Engineer: The target is ribosome hibernation promoting factor from Coxiella, possibly just one domain of it: MHIQMTGQGVDISPALRELTEKKLHRIQPCRDEISNIHIIFHINKLKKIVDANVKLPGSTINAQAESDDMYKTVDLLMHKLETQLSKYKAKKGDHR

The starting binder is an antibody Fv, numbered sequentially along each chain: VH: QITLKESGPTLVKPTQTLTLTCTVSGFSVADFDVHWIRQPPGKALEWLGVIEYNGDKSYNAAFMSRLTITKDNSKNQVVLTMNNMDPVDTATYYCARALPGESYLDYWGQGTLVTVSS VL: DIQMTQSPSSLSASVGDRVTITCKASQDISDKLAWYQQKPGKAPKLLIYDADYRETGVPDRFSGSGYGTDFTFTISSLQPEDIATYFCQQGYSNTFTFGQGTKLEIK

Backbone model:
Amino acid sequence: MHIQMTGQGVDISPALRELTEKKLHRIQPCRDEISNIHIIFHINKLKKIVDANVKLPGSTINAQAESDDMYKTVDLLMHKLETQLSKYKAKKGDHR
Amino acid sequence: QITLKESGPTLVKPTQTLTLTCTVSGFSVADFDVHWIRQPPGKALEWLGVIEYNGDKSYNAAFMSRLTITKDNSKNQVVLTMNNMDPVDTATYYCARALPGESYLDYWGQGTLVTVSS
Amino acid sequence: DIQMTQSPSSLSASVGDRVTITCKASQDISDKLAWYQQKPGKAPKLLIYDADYRETGVPDRFSGSGYGTDFTFTISSLQPEDIATYFCQQGYSNTFTFGQGTKLEIK
């Protein structure tokens, strides 16, 4: 699993990078099938926004979360990713 | 290399104010949370409080009336102030690091023993 | 405050033994439990976080499990350098609390 992180108009602090990496390595659904994850951090006024693009065999998953705190937003994003990966796993099982 | 080091007086008289400084290296206190914990001789660890990367603070209610935690991002230092010291406050005092919002302490200082006696 | 009750308070085992230490929380703390090792005169060292994740550089013989109120810390094959006090810590509430510790000795 290869992880890329981009800040759009924001700097990615060492703590934000370390936390995001720890949480991404903990994602369980379809973990061995993920080839690449791209995380994009940005701010719109007071909203701290994190986007994820996840590359899977034959598919790409996109997720976004926002809140008033970037570290809280990372947590929210991880929950959304786990939900979407669980849906991908269910669809893959249907086509077996 | 990540380090934290506690410094300050090792002997304090009852009623006096204790001031301890945590000096860190290998990370910035502007980016990470710093906690204070103490361990009375032969007893369990007691959490005292935290100053978060953004300057927000939280204190253990049992000590809240006499604790203050401050920091100086430019010096990479966190300061613990505890008023009205008593012999029961004799302990080894630690500072420790956490990732923002996380519930565990990944790096600890070596600790400093503070003795409170007449 | 959330009380953490640790068992046993002390333990003696032989090199190669499987060692198990338990921690019980007075209320549901989800997976917000950490395990630390503290050698005499030294600072605590983080071994396990969020109940079952091993911190970087921690040997594979150390593991944790549990969710809610009941948590277990295991050393799969005790080594001589594992002589220490081990304690758990909850980080679910605004006030972190610690177990009283388990002193581990080698027979």

Where does it sit?

Analyst: On a mostly helical surface, where target A15, L19 and Y71 offer nonpolar contacts beside acidic E18 and basic K22, K23 and R26. All structures and outcomes here are computed predictions, not laboratory measurements.

Engineer: With that design as the parent, what does heavy-chain D31R/L99R do?

Analyst: D31 in CDR-H1 only grazes the target, while L99 in CDR-H3 lies against target A15, E18, L19 and K22. The mutant ranks far worse and has no reliable pose. Arginine may suit that partly nonpolar patch poorly, though either replacement could be responsible.

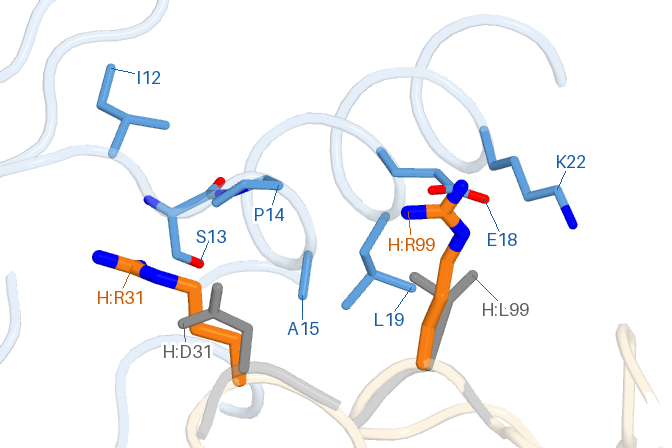
Heavy-chain D31R/L99R overlaid on the parent's pose near target A15, E18, L19 and K22, with old side chains gray, new ones orange and target residues blue. Throughout, dashed lines are the polar contacts of just the one model drawn; the text follows the consensus of the predictions, so the two can differ.

Engineer: And heavy-chain D31P with light-chain Y53L?

Analyst: The aspartate brushes target S13 to A15, and the tyrosine, in CDR-L2, rests on target R26. This ranks far worse. Proline meets target S13 and A15, and leucine still reaches R26, but light-chain D50 stops packing there. The target arginine may prefer an aromatic neighbor.

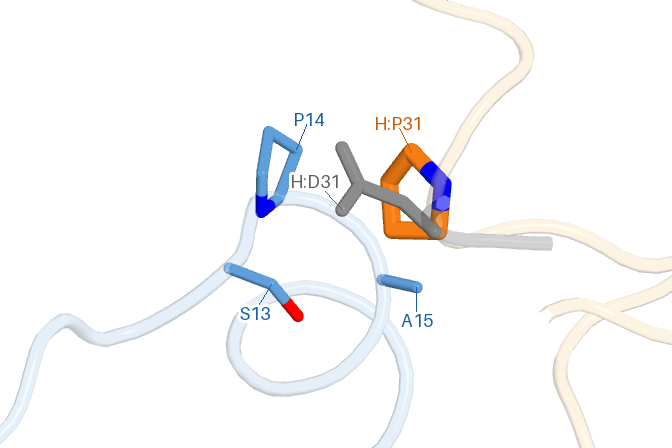
Heavy-chain D31P beside target S13, P14 and A15.

Engineer: What about heavy-chain R97Q/Y104F with light-chain D31R?

Analyst: In CDR-H3, R97 forms a salt bridge with target E18 and Y104 grazes target K22; light-chain D31 skims target R26. The ranking is far worse, with no dependable placement. Removing a charge pair and adding arginine near a basic patch could both hurt.

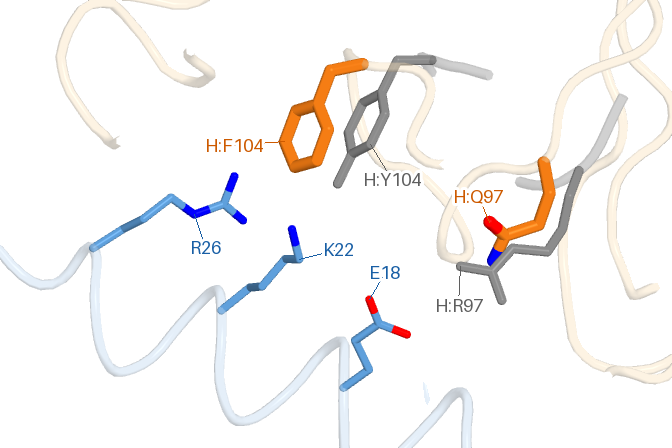
Heavy-chain R97Q/Y104F with target E18, K22 and R26.

Engineer: How does heavy-chain F32Y/E102R fare?

Analyst: F32 in CDR-H1 covers target P14 and A15; E102 in CDR-H3 touches target L19 and pairs with K23. It ranks far worse. The pose changes, with tyrosine hydrogen-bonding to the target D68 backbone and arginine reaching target D75 and H79. The reversed charge may encourage that shift.

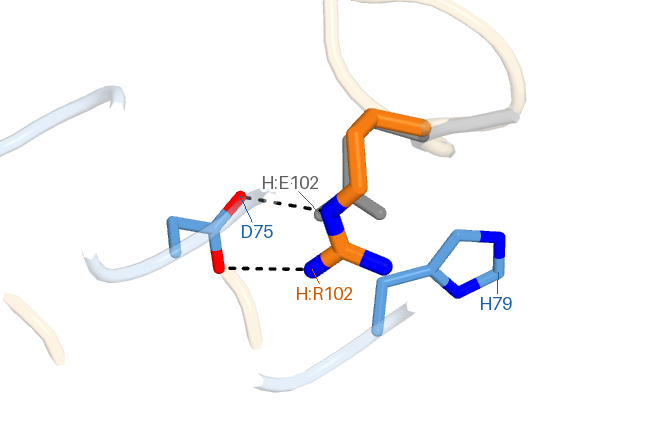
Heavy-chain E102R near target D75 and H79, with the parent overlaid on the new pose.

Engineer: Heavy-chain D31L with light-chain Y53Q?

Analyst: These replace the aspartate skirting target P14 and the ring against target R26. The mutant ranks far worse. Its placement is uncertain, so lost aromatic packing is only a possible reason.

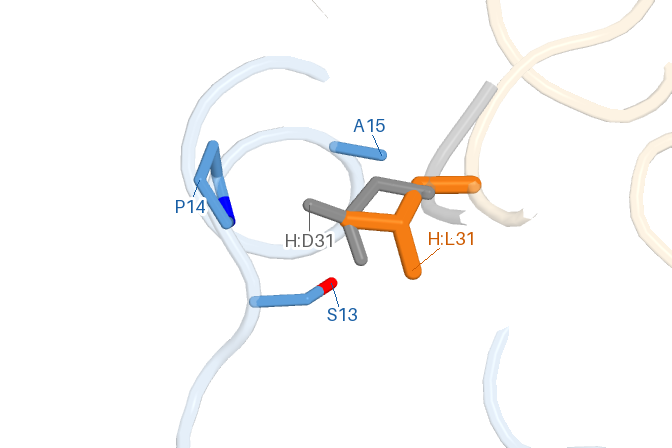
Heavy-chain D31L near target S13, P14 and A15.

Engineer: What happens with heavy-chain F32D/P100A?

Analyst: Both original residues touch target A15, and P100 in CDR-H3 also meets target Y71. This pair ranks far worse and finds no convincing pose. It plausibly sacrifices nonpolar contact and the loop stiffness that proline supplies.

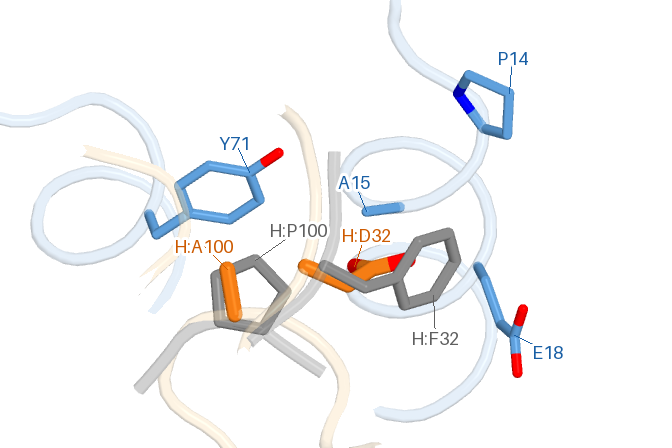
Heavy-chain F32D/P100A overlaid on the parent's pose near target P14, A15 and Y71.

Engineer: And light-chain Y53T/E55Y?

Analyst: In CDR-L2, Y53 leans on target R26 and E55 pairs with target K22. The result ranks far worse, without a trustworthy pose. Threonine lacks the ring and tyrosine lacks the charge, probably leaving these basic residues poorly matched.

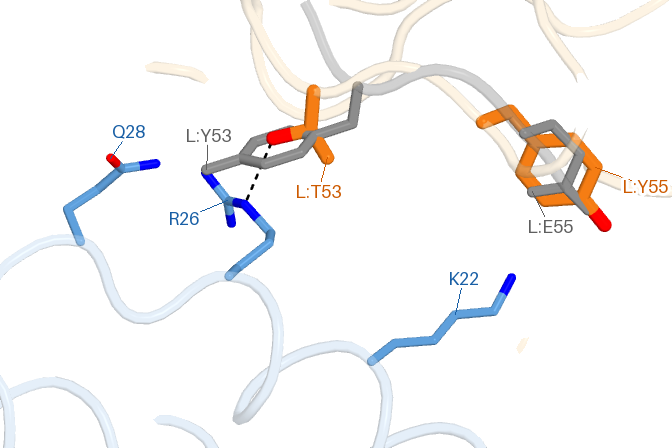
Light-chain Y53T/E55Y with target K22 and R26.

Engineer: What about heavy-chain L99F/G101S with light-chain I29V?

Analyst: The leucine contacts target A15, E18, L19 and K22; the other two have no steady partner. This mutant ranks better and becomes the parent. Phenylalanine keeps all but the K22 contact, and serine takes over a hydrogen bond to target D69 from heavy-chain Y53. Broader packing or that bond may help, but no replacement is tested alone.

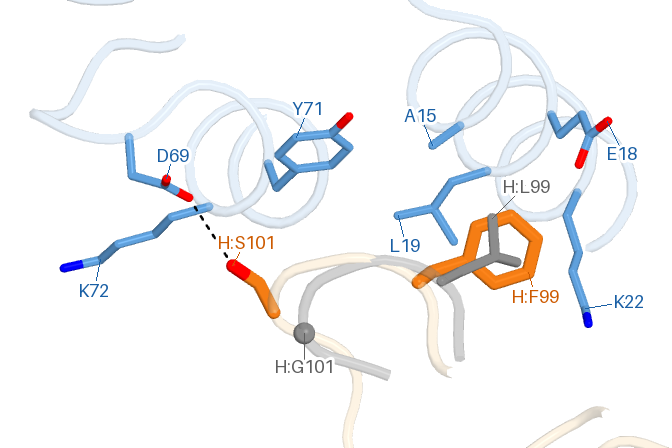
Heavy-chain L99F/G101S with target A15, E18, L19 and D69.

Engineer: Heavy-chain Y104W with light-chain E55W?

Analyst: The tyrosine grazes target L19 and K22, while the glutamate bridges to K22. It ranks worse than the new parent. Heavy-chain W104 finds no steady contact, and light-chain W55 packs against target K22 as light-chain Y49 loses it. Bulk seems a poor substitute for the charge pair.

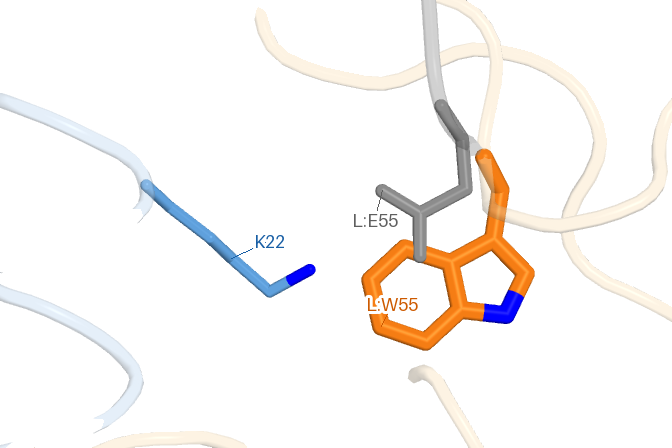
Light-chain E55W beside target K22.

Engineer: How about heavy-chain F32W/P100K?

Analyst: Here F32 sits on target A15 and P100 on target Y71. The ranking is far worse, and no pose is well supported. Larger side chains may crowd these contacts.

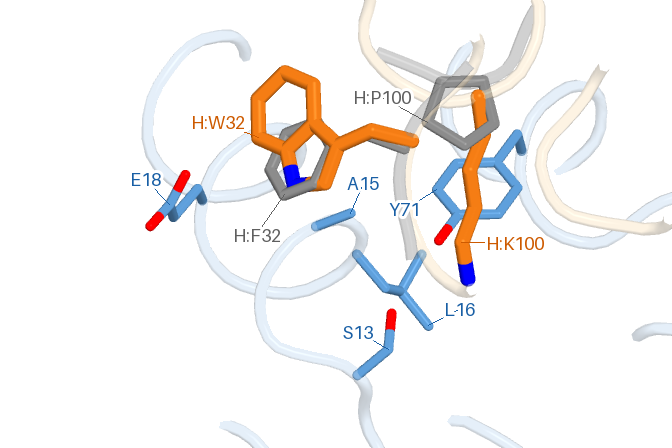
Heavy-chain F32W/P100K overlaid on the parent's pose near target A15, E18 and Y71.

Engineer: And heavy-chain Y53W/P100F?

Analyst: Y53, in CDR-H2, and P100 both press against target Y71. This mutant ranks far worse, with its placement unresolved. Crowding is possible, and losing proline may reshape the loop, which would fit the alanine and lysine mutants too.

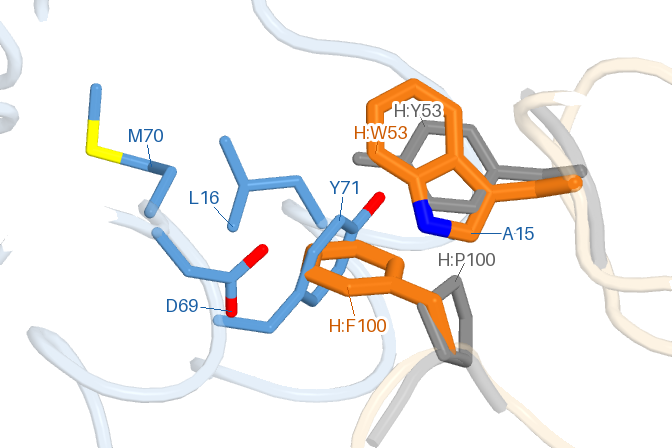
Heavy-chain Y53W/P100F overlaid on the parent's pose near target A15, D69 and Y71.

Engineer: What does heavy-chain Y53L with light-chain Y49V do?

Analyst: The first tyrosine touches target Y71; the second, a framework residue, lies against target K22 and R26. It ranks worse. Leucine makes no steady contact and valine scarcely reaches R26, suggesting both are too short.

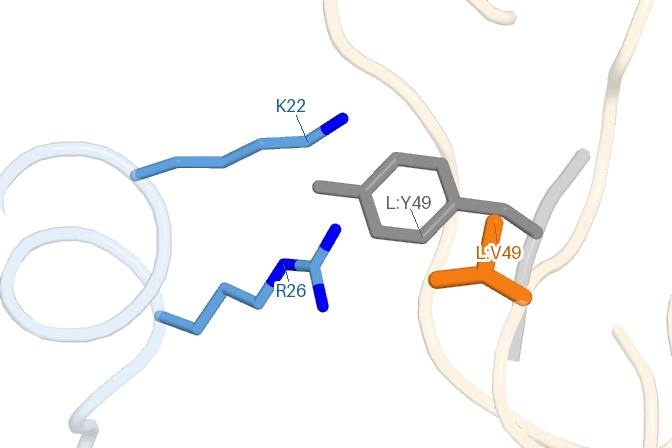
Light-chain Y49V with target K22 and R26.

Engineer: Heavy-chain E102Q/S103A?

Analyst: E102 touches target L19 and pairs with K23, while S103 has no steady contact. The pair ranks better and is carried forward as the parent. Glutamine stays on target L19 and hydrogen-bonds to both K23 and D75. A neutral amide may fit between those opposite charges better than an acid, though alanine could contribute indirectly.

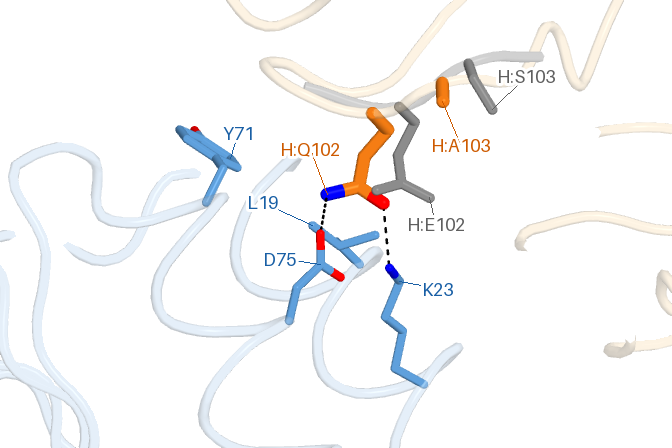
Heavy-chain E102Q/S103A with target L19, K23 and D75.

Engineer: What about heavy-chain A30K/E52K?

Analyst: Neither A30 in CDR-H1 nor E52 in CDR-H2 steadily touches the target. This ranks better, making it the parent. The lysines make no steady contact either, so the contacts do not explain the gain.

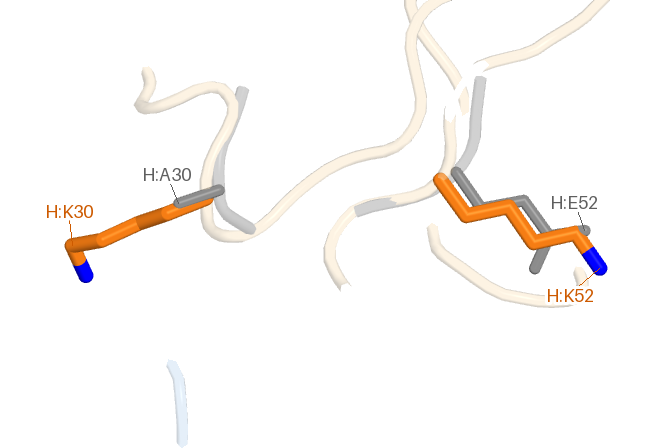
Heavy-chain A30K/E52K, with no target residue close enough to draw.

Engineer: And heavy-chain F32Y/Q102R with light-chain F96W?

Analyst: Heavy-chain F32 meets target A15, and Q102 links target K23 and D75; F96 in CDR-L3 has no steady partner. The mutant ranks far worse. Tyrosine hydrogen-bonds to target E18 and tryptophan adds no contact. Arginine pairs with target D75, which light-chain K32 loses, and sits near target K23, where repulsion may outweigh the new bonds.

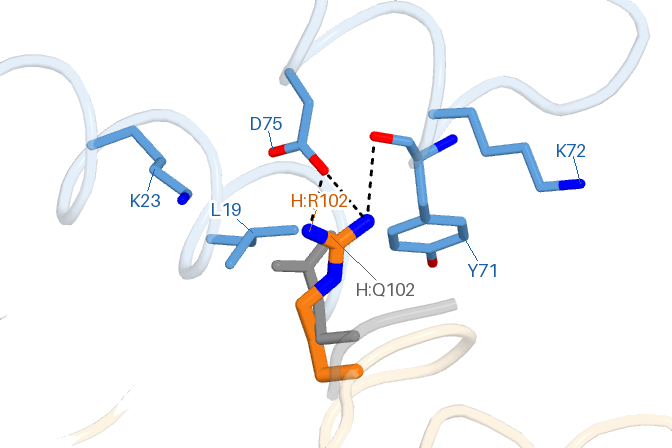
Heavy-chain Q102R with target L19, K23 and D75.

Engineer: How does light-chain Y49R/Y53M fare?

Analyst: Both rings touch target R26; Y49 also meets target K22, and Y53 hydrogen-bonds to target E82. It ranks far worse. Methionine keeps only the R26 contact, while arginine lands among target K22, K23 and R26, probably repelling them. Light-chain D50 also loses its bridge to R26.

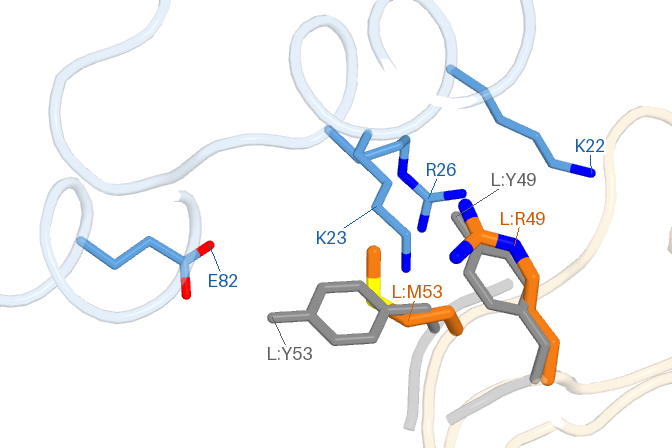
Light-chain Y49R/Y53M with target K22, K23, R26 and E82.

Engineer: Heavy-chain F32V/R97G?

Analyst: F32 rests on target A15, and R97 bridges to target E18. This combination ranks far worse. Neither smaller residue holds a contact, and new packing by heavy-chain F27 on target P14 and A15 apparently cannot compensate.

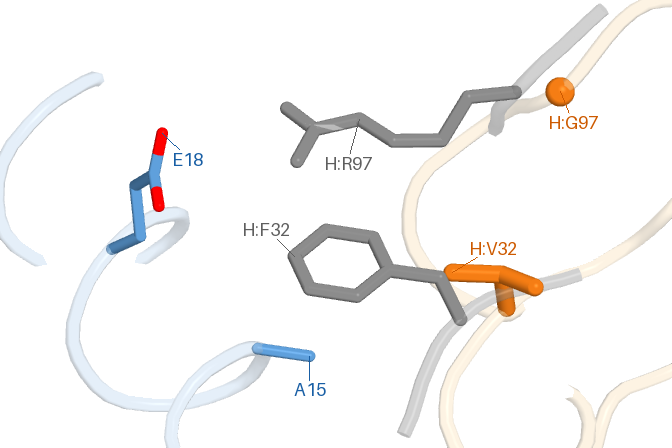
Heavy-chain F32V/R97G with target A15 and E18.

Engineer: And heavy-chain Y53F/R97Q?

Analyst: Y53 now only skims target Y71, while R97 pairs with target E18. The mutant ranks worse. Phenylalanine packs against Y71, but glutamine has no steady contact, so the missing salt bridge is the likelier cost.

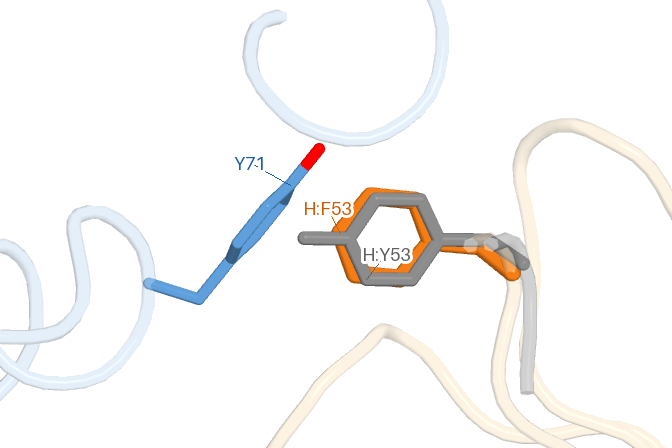
Heavy-chain Y53F beside target Y71.

Engineer: Which design is best overall?

Analyst: The one carrying heavy-chain A30K/E52K/L99F/G101S/E102Q/S103A and light-chain I29V. It ranks far better than the start, with a confidently predicted interface: VH: QITLKESGPTLVKPTQTLTLTCTVSGFSVKDFDVHWIRQPPGKALEWLGVIKYNGDKSYNAAFMSRLTITKDNSKNQVVLTMNNMDPVDTATYYCARAFPSQAYLDYWGQGTLVTVSS VL: DIQMTQSPSSLSASVGDRVTITCKASQDVSDKLAWYQQKPGKAPKLLIYDADYRETGVPDRFSGSGYGTDFTFTISSLQPEDIATYFCQQGYSNTFTFGQGTKLEIK

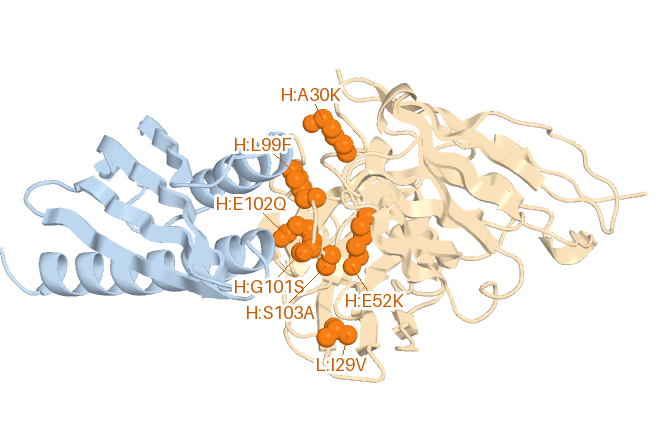
The final complex, with the target pale blue, the binder pale orange and side chains that differ from the start as orange spheres.

Engineer: What does this target want from a binder?

Analyst: Since replacements always come in groups, single-position preferences are inferences. In the heavy chain, the predictions favor positive R97 against target E18, aromatic F99 over target E18, L19 and K22, and rigid P100 against target A15 and Y71, with F32 also on A15. They favor neutral hydrogen-bonding residues next along CDR-H3: S101 for target D69, and Q102 between target K23 and D75.

In the light chain, they favor aromatic Y49 and Y53 and acidic D50 and E55 around target K22, K23 and R26, with K32 pairing with target D75. They disfavor mutants that add positive charge near that basic patch, remove the rings against it, give up the salt bridges to target E18 or K22, or replace heavy-chain F32 or P100.